Reading a Nanobody Interface on Chloramphenicol Acetyltransferase, One Variant at a Time

Target, chloramphenicol acetyltransferase from Bacteroidota: MIIPSKKELKKIDLNNYNRKEHYEFFKDFHEPFFGVAVEIDCTEAYQYCRLNHLSFYQFYTYQILKAVNEVKELRYRIIDHEIYDVGKLHVSATVLRTDKTFGFSRILYEDDFGSFSRGMKEEIEKVKNTEGLNLYADQYDVIHFSATPWLRFSSLSHSRHFKTGDSIPKVAVGKTLEENGRITFPVSIHVNHALVDGYHLSLVFEKLEQLLNTPAH
Binder, the starting nanobody: EVQLVESGGGLVQPGGSLRLSCAASGFTLSEYVMAWFRQAPGKEREFVAESIDPDKANYGASVVGRFTMSRDDSKNTVYLQMNSLRAEDTAVYYCAALDLIWLPQPIFYWGQGTLVTVSS

Backbone model:
């Protein structure tokens, strides 16, 4: 497994950073994270996956990761009081085992869904055959991802301590609901406001809806 | 403010033993997963041990059978007993706490580290 060291990441020059004043304002908030939960129509993606014998879970994980990778502010991290662009984002998903314990994963993003899906299956199987949390240090180039297929949430908040220094985006996905021929699910994204605004999140959600509504394209 | 302060590092000969301590403040140990990591020169931080509850710990393959992690929640302190030390155990050892209260997410709080040198 390859986790890039801090020296391999691109440091952002604050003197040329267009959001410098926003960063300086929010970085020292006691709770700099904010989040939204959005109801997403996944009818086309769900049906596409069923007809093509694809895992809907793996498919929407891929499409979320693809959407997040298209918005550069979602690739920014605060490391040792400096901003870094970590490049291509991968996913650290929680993996539930048969005995209801869980571990964390490192699932690499691939440009091709087939390759992504194979890597995801391999990593999930690896975690299921380990004990404990499967912890890796210094994973700055991920988003944190939790699927809660038993919970249909309309809003979500995270319990966390103040001034953590954390800047890794947190994604949660809830239970699907089918009504009147439509299938929807809630998607929540929480981000550090020093790096990301609501506008950047709107770009992610717009792209995600596009990807899920045109799954064959 | 969450703080973790490691102590007990030092110079030890191969085959020797050392006990590291990690004093926690600003939070209650019983509400967190506690862990030890280490970083040898020029290498990534490597998982050493984790303790989800006081009665059980999990270990990295390179240390299993030689290291023992324990927690004393009443003293807000974790320990790492390192036995049968080898030269390759030379590293800065870090204590970490993970916040797992609801939708679990690996948010790490790190100590400053304590140096362990295993050398003749």
């Amino acid at each position: 497994m390859i986790i890039p060291s801090k020296k391999e990441l691109k440091k952002i020059d604050l003197n040329n950073y267009n959001r410098k004043e926003h960063y300086e304002f929010f970085k020292d908030f006691h709770e700099p994270f904010f989040g939204v939960a959005v109801e997403i129509d996944c009818t086309e993606a769900y049906q596409y996956c069923r007809l093509n014998h694809l895992s809907f879970y793996q498919f929407y994980t891929y499409q979320i990761l693809k959407a997040v990778n298209e918005v550069k502010e979602l690739r920014y991290r605060i490391i040792d009081h400096e901003i870094y662009d970590v490049g291509k984002l991968h996913v650290s998903a929680t993996v539930l085992r048969t005995d209801k314990t869980f571990g964390f994963s490192r699932i690499l993003y691939e440009d091709d869904f087939g390759s992504f899906s194979r890597g995801m299956k391999e990593e999930i199987e690896k975690v299921k055959n380990t004990e404990g949390l499967n912890l890796y240090a210094d994973q700055y180039d991920v988003i944190h991802f939790s699927a809660t297929p038993w919970l249909r949430f309309s809003s979500l908040s995270h319990s966390r301590h103040f001034k953590t220094g954390d800047s890794i985006p947190k994604v949660a996905v809830g239970k699907t609901l089918e009504e009147n021929g439509r299938i929807t699910f809630p998607v929540s994204i929480h981000v550090n406001h020093a790096l990301v605004d609501g506008y950047h999140l709107s770009l992610v959600f717009e792209k995600l809806e596009q990807l899920l509504n045109t799954p064959a394209h | 403010e969450v703080q973790l302060v490691e102590s007990g590092g030092g110079l030890v000969q191969p085959g020797g033993s050392l006990r590291l301590s990690c004093a926690a403040s600003g939070f209650t140990l019983s509400e967190y997963v506690m862990a030890w990591f280490r970083q040898a020169p020029g290498k990534e931080r490597e998982f050493v041990a984790e303790s989800i509850d006081p009665d059980k710990a999990n270990y990295g393959a390179s240390v299993v059978g030689r290291f023992t992690m324990s927690r004393d929640d009443s003293k807000n302190t974790v320990y790492l007993q390192m036995n049968s030390l080898r030269a390759e155990d030379t590293a800065v050892y870090y204590c970490a706490a993970l916040d797992l209260i609801w939708l679990p997410q690996p948010i790490f709080y790190w100590g400053q580290g304590t140096l362990v040198t295993v050398s003749s």

The target is the enzyme that inactivates the antibiotic chloramphenicol by acetylating it. All structures and binding outcomes here are computed predictions; none has been measured. Residues are numbered sequentially along each chain, so antibody numbering schemes do not apply.

The site combines strands and loops. Target F102 and F104 offer a greasy, aromatic strand surface. The loop from E131 to D138 exposes backbone and the side chains of L133 and L135. A third region, running from L151 through H158, R160, H161 and F162 to K170, mixes nonpolar patches with polar and positively charged groups. In the starting model, the binder's long CDR3 covers the first and third regions. CDR2 residue E50 hydrogen-bonds to the backbone of target L133, and framework R45 forms a salt bridge with target D138.

Each variant below is compared with the baseline, meaning the best design so far.

1. What do L100Y/P104V do in CDR3, where L100 packs against target F104 and P104 against target F102? Prediction: the variant is disfavored by the calculation, so the baseline stays. Y100 has no steady target contact, and V104 only grazes F104 and S146. W102 also loses L151. Lost nonpolar packing is a likely reason, though the pair cannot be separated.

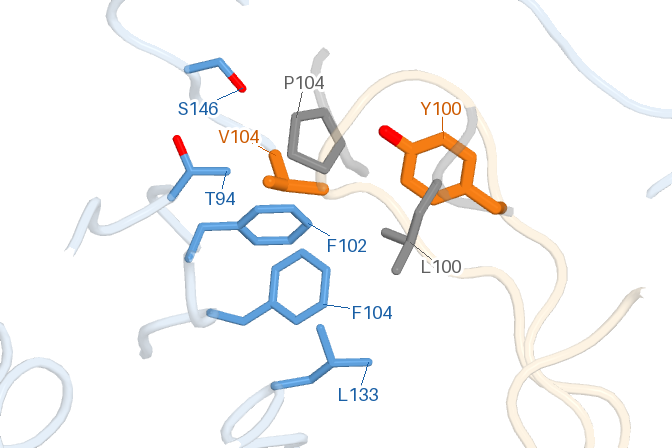
Close-up of L100Y/P104V, with old side chains gray, new ones orange and target residues, including F102, F104 and S146, blue. Each close-up shows one of several predicted models, with close polar atoms joined by dashes; the text goes by what most predictions agree on, which may be fewer bonds.

2. Can I52P/F108I serve as well? I52 in CDR2 packs on target L133, and F108 in CDR3 packs on target L135. Prediction: this variant is inferior by the score, and the baseline is kept. P52 makes no steady contact, while I108 has only slight contact with Y136. Isoleucine lacks the aromatic ring that phenylalanine brings to L135, which may contribute, but the two swaps are tested only together.

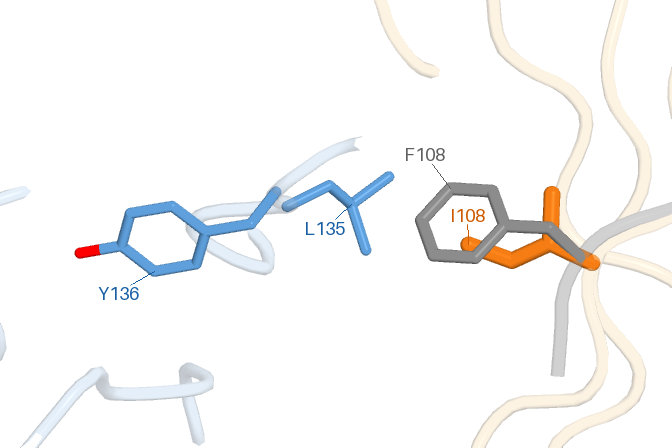
Close-up of F108I near target residues L135 and Y136.

3. How much does the proline at CDR3 position 104 matter if P104A trims it? The old side chain packs on target F102. Prediction: the modelled interaction is essentially unchanged, and P104 remains in the baseline. A104 makes only light contacts with F104, S146, H158 and K170, while neighboring L103 gains a backbone hydrogen bond to S146. Alanine is small and nonpolar, so it perhaps disturbs this greasy surface little.

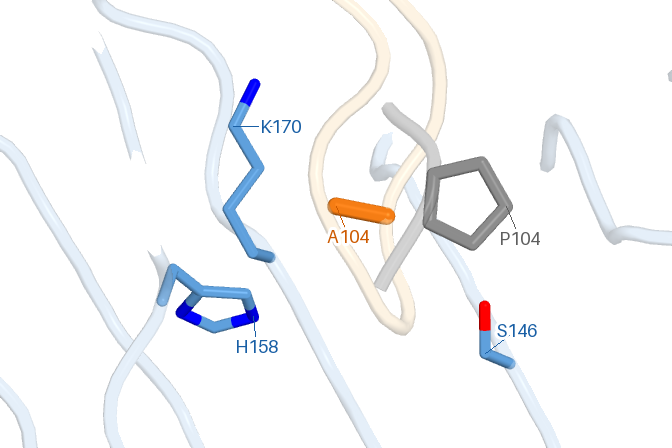
Close-up of P104A, with the old binder laid onto the new pose, near target residues S146, H158 and K170.

4. Does I107L change anything near the end of CDR3, where I107 packs on target D166? Prediction: the calculation sees no real difference, and I107 stays. L107 keeps D166 and adds T164. Isoleucine and leucine are similar in size and equally nonpolar, which probably explains the level result.

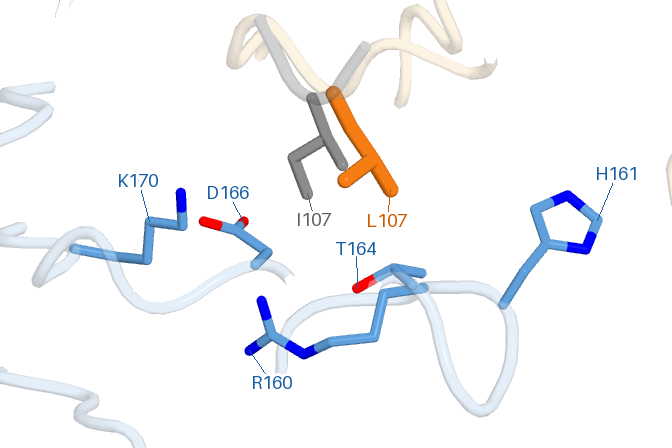
Close-up of I107L near target residues T164, D166 and K170.

5. What follows from D99E/Q105G/I107F, three CDR3 swaps at once? D99 has only slight contact with target R160 and H161, Q105 hydrogen-bonds to H158 and packs on K170, and I107 packs on D166. Prediction: the variant is predicted to weaken binding, so none of the three is carried forward. E99 actually gains hydrogen bonds to H161, and F107 spreads over T164, G165 and D166. G105, however, has no side chain to replace glutamine's contacts. That loss may outweigh the gains, but no single swap is isolated.

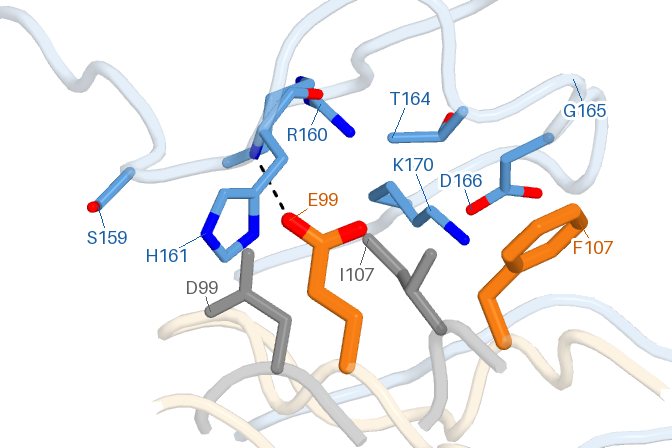
Close-up of D99E and I107F near target residues R160, H161, T164 and D166.

6. What does I101Y do in CDR3, where I101 packs on target S159? Prediction: the modelled interaction gets stronger, and Y101 enters the baseline. The new side chain keeps S159, reaches R160 and H161, and hydrogen-bonds to the backbone of H161. Tyrosine is larger than isoleucine and carries a polar hydroxyl, a plausible fit for this polar stretch. Because this swap is made alone, the gain belongs to it.

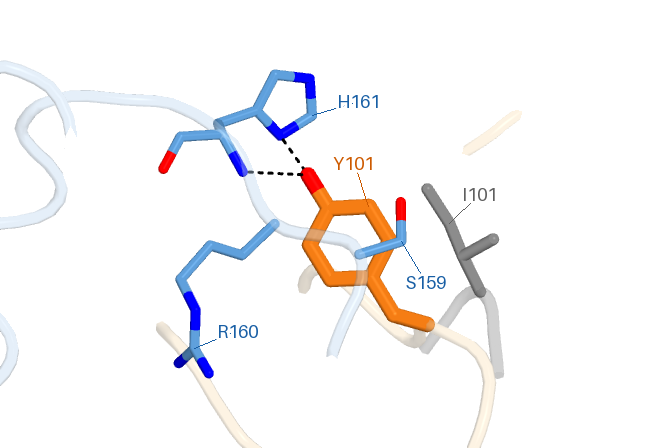
Close-up of I101Y near target residues S159, R160 and H161.

7. Is Y101I/Q105F a good exchange? It removes the tyrosine that touches target S159, R160 and H161, along with the glutamine that hydrogen-bonds to H158 and packs on K170. Prediction: the score barely distinguishes the variant from the baseline, which keeps Y101 and Q105. I101 now packs on H158 and R160, while F105 covers H144, F145, S146, H158 and K170. Broader aromatic packing at 105 may offset the lost polar contacts, though the pair leaves this unproven.

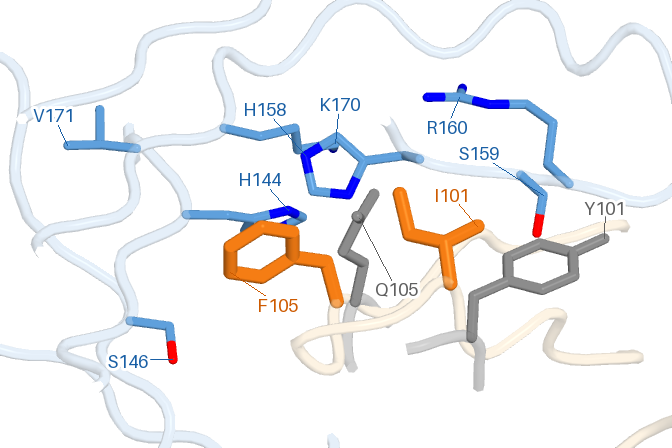
Close-up of Y101I/Q105F near target residues H144, H158, R160 and K170.

8. What if both CDR3 positions in Q105Y/Y109F are aromatic? Q105 hydrogen-bonds to target H158 and packs on K170, while Y109 has only light contact with H161 and T164. Prediction: the variant is favored by the calculation, and both swaps join the baseline. Y105 packs across H144, F145, S146, H158 and K170 and hydrogen-bonds to the backbone of V171. F109 packs on F162 and T164. An aromatic ring with a hydroxyl suits the mixed surface around 105, and a nonpolar ring suits F162, but the share due to each swap is unknown.

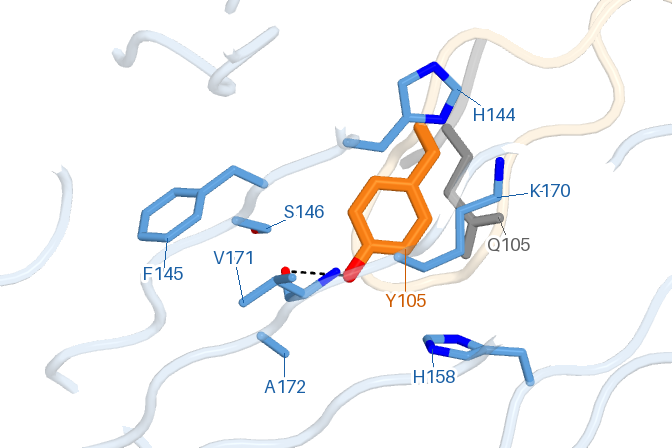
Close-up of Q105Y near target residues H144, F145, H158, K170 and V171.

9. How does CDR3 respond to the more polar set D99Q/L103D/P104S? D99 hydrogen-bonds to the backbone of target H161 and F162, L103 packs on T148, and P104 packs on F102 and F104 while its backbone hydrogen-bonds to T94. Prediction: the variant is inferior by the score, and the baseline holds. Q99 and S104 make only light contacts, although D103 gains a hydrogen bond to H158. The modelled pose also shifts, and contacts with F162 from V2 and F27 disappear. Polar groups at 103 and 104 may suit the nonpolar surroundings poorly, but the shift blurs any assignment.

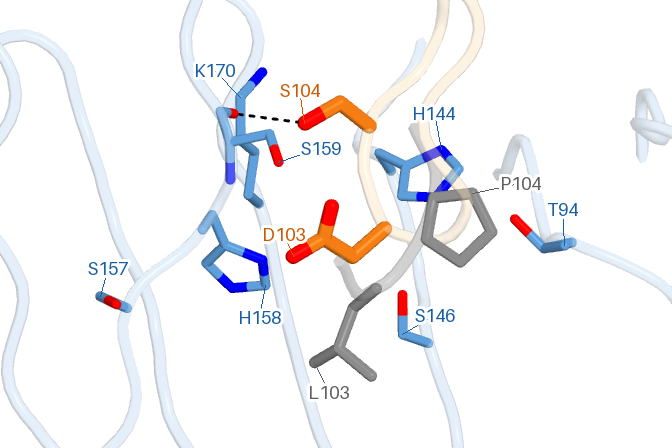
Close-up of L103D/P104S near target residues T94, H144, H158 and K170.

10. Can the CDR3 tip tolerate Y101I/W102E? Y101 packs on target H158, R160 and K170 and hydrogen-bonds to R160. W102 packs on L151 and L156 and hydrogen-bonds to the backbone of S157. Prediction: the variant is strongly disfavored, and Y101 and W102 stay. I101 only brushes S159, while E102 moves to S159 and R160 and gives up both leucines. Replacing a large aromatic side chain with a charged one plausibly costs nonpolar packing, although the variant does not isolate W102E.

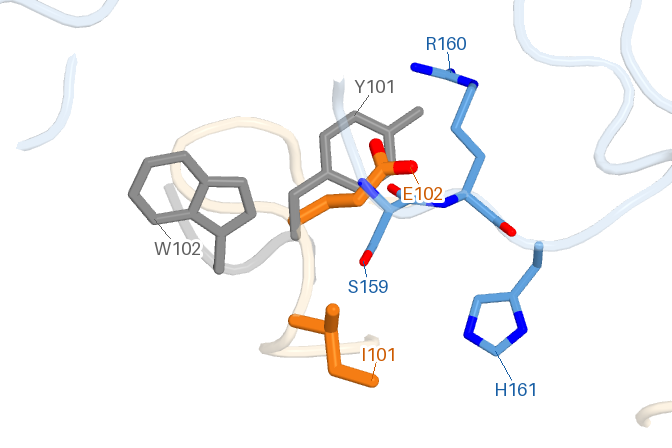
Close-up of Y101I/W102E, with the old binder laid onto the new pose, near target residues S159, R160 and H161.

11. What do P104G/Y105L do to the middle of CDR3? P104 packs on target F102 and F104 and its backbone hydrogen-bonds to T94; Y105 packs broadly and hydrogen-bonds to the backbone of V171. Prediction: binding is expected to weaken greatly, so the baseline is retained. G104 makes only faint contacts. L105 still packs on H144, F145, S146 and K170, but loses H158 and the hydrogen bond. Leucine has neither ring nor hydroxyl, a possible factor alongside the loss of the proline side chain.

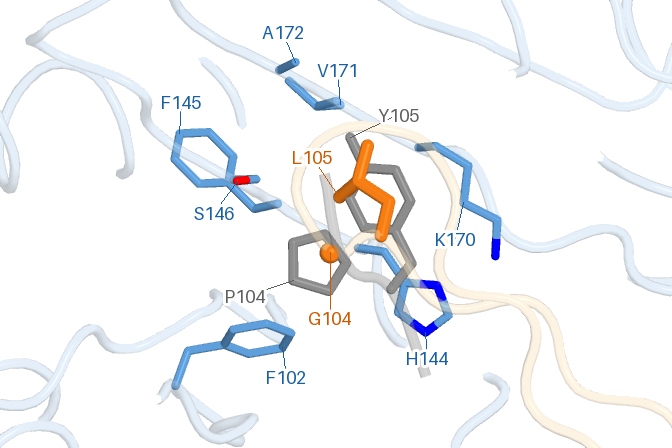
Close-up of P104G/Y105L near target residues F102, H144, F145, K170 and V171.

12. Does L103F/F109V redistribute bulk usefully within CDR3? L103 packs on target T148, and F109 packs on F162 and T164. Prediction: the variant is disfavored, and L103 and F109 remain. F103 gains L156 and H158, but V109 loses T164, and D99 loses its hydrogen bond to the backbone of F162. Valine's smaller, non-aromatic side chain may fill the space near F162 less well. The combined test cannot say which swap does the harm.

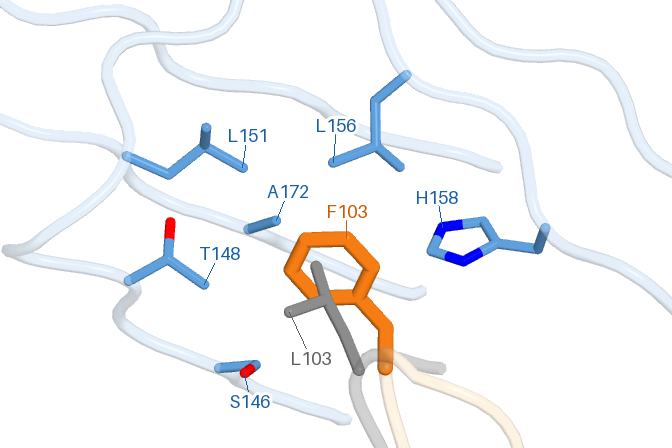
Close-up of L103F near target residues T148, L151, L156 and H158.

13. What comes of I52R/N58Y/Y101D, two CDR2 swaps and one in CDR3? I52 packs on target G132, N58 on E131, and Y101 on H158, R160 and K170, with a hydrogen bond to R160. Prediction: the variant is superior by the score, and all three swaps enter the baseline. R52 has no steady contact, Y58 packs on E131 and G132, and D101 hydrogen-bonds to H158. Tyrosine's larger surface at 58 may help, as may the polar pairing at 101, but the gain belongs to the set.

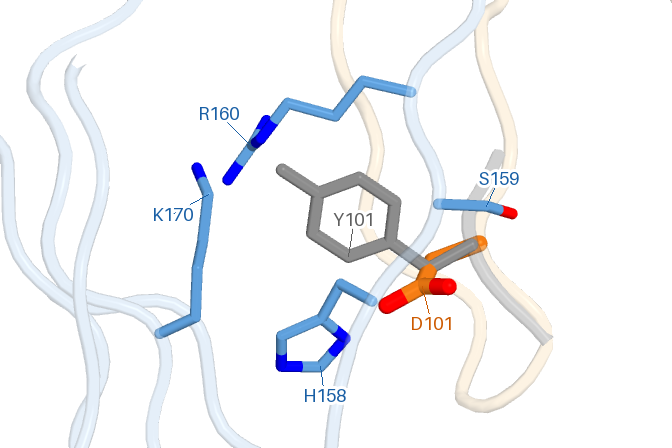
Close-up of Y101D near target residues H158, S159, R160 and K170.

14. Are E50Y/D99L/F108M acceptable across CDR2 and CDR3? E50 packs on target G132, L133 and L135 and hydrogen-bonds to the backbone of L133. D99 hydrogen-bonds to the backbone of H161 and F162, and F108 packs on L135. Prediction: the modelled interaction gets much weaker, and the baseline stands. Y50 keeps the L133 hydrogen bond but loses G132, L99 packs only on H161, and M108 has no steady contact. Leucine's side chain cannot hydrogen-bond, so the change at 99 is a plausible contributor, not an isolated cause.

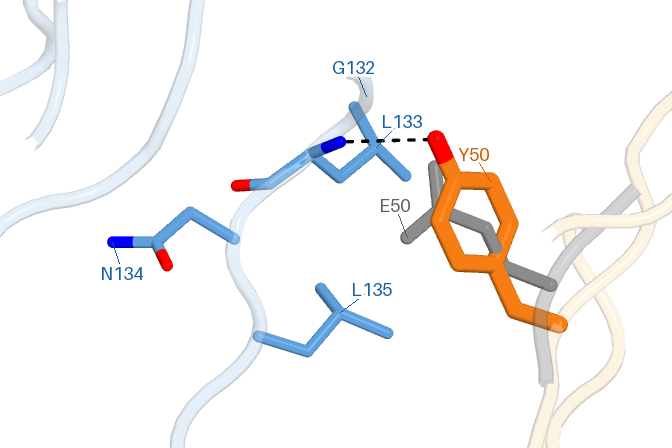
Close-up of E50Y near target residues G132, L133 and L135.

15. What does P104D do, putting a charge where P104 packs on target F102 and F104 and its backbone hydrogen-bonds to T94? Prediction: this single swap is predicted to weaken binding, and P104 stays. D104 keeps F102 but loses F104 and the T94 hydrogen bond. D101 gains hydrogen bonds to S159, yet these do not rescue the score. A negative charge beside aromatic residues is a likely mismatch.

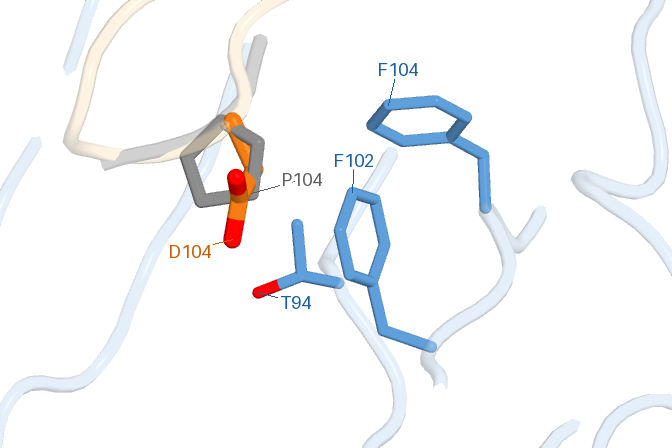
Close-up of P104D near target residues T94, F102 and F104.

The overall best is the variant from paragraph 13. It differs from the start by I52R, N58Y, I101D, Q105Y and Y109F, and the calculation favors it by a large margin over the starting design.

Final design: EVQLVESGGGLVQPGGSLRLSCAASGFTLSEYVMAWFRQAPGKEREFVAESRDPDKAYYGASVVGRFTMSRDDSKNTVYLQMNSLRAEDTAVYYCAALDLDWLPYPIFFWGQGTLVTVSS

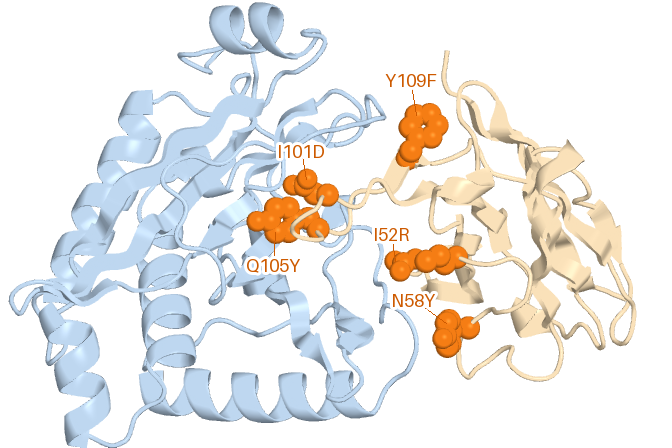
The whole final complex, with the target pale blue, the binder pale orange, and the side chains that differ from the start shown as orange spheres.

What this target wants from a binder, as far as the predictions show, is a CDR3 that matches each patch in turn. Against target F102 and F104, they favor a compact nonpolar residue at 104: proline and alanine score alike, while aspartate alone is worse. Glycine, serine and valine also appear in losing variants, but always with other swaps. At 105, a tyrosine that packs from H144 to K170 and hydrogen-bonds to V171 belongs to the best design. At 102, a large aromatic side chain covers L151 and L156, and a charge there is a risk.

Near H158 to H161, position 101 favors a side chain that can hydrogen-bond. Tyrosine beats isoleucine when tested alone; aspartate appears in the best design, but only alongside two other changes. D99 is worth keeping for its hydrogen bonds to the backbone of H161 and F162, since every variant replacing it loses, though always in company. Phenylalanine at 109 suits F162, and either isoleucine or leucine serves at 107.

Along the E131 to D138 loop, the best design relies on E50, Y58, F108 and R45 to meet the exposed backbone, L135 and D138. The benefit of R52 remains unexplained by its contacts. Above all, the predictions advise against putting charge on the nonpolar patches, or trading a well-packed side chain for one that leaves its neighbors uncovered.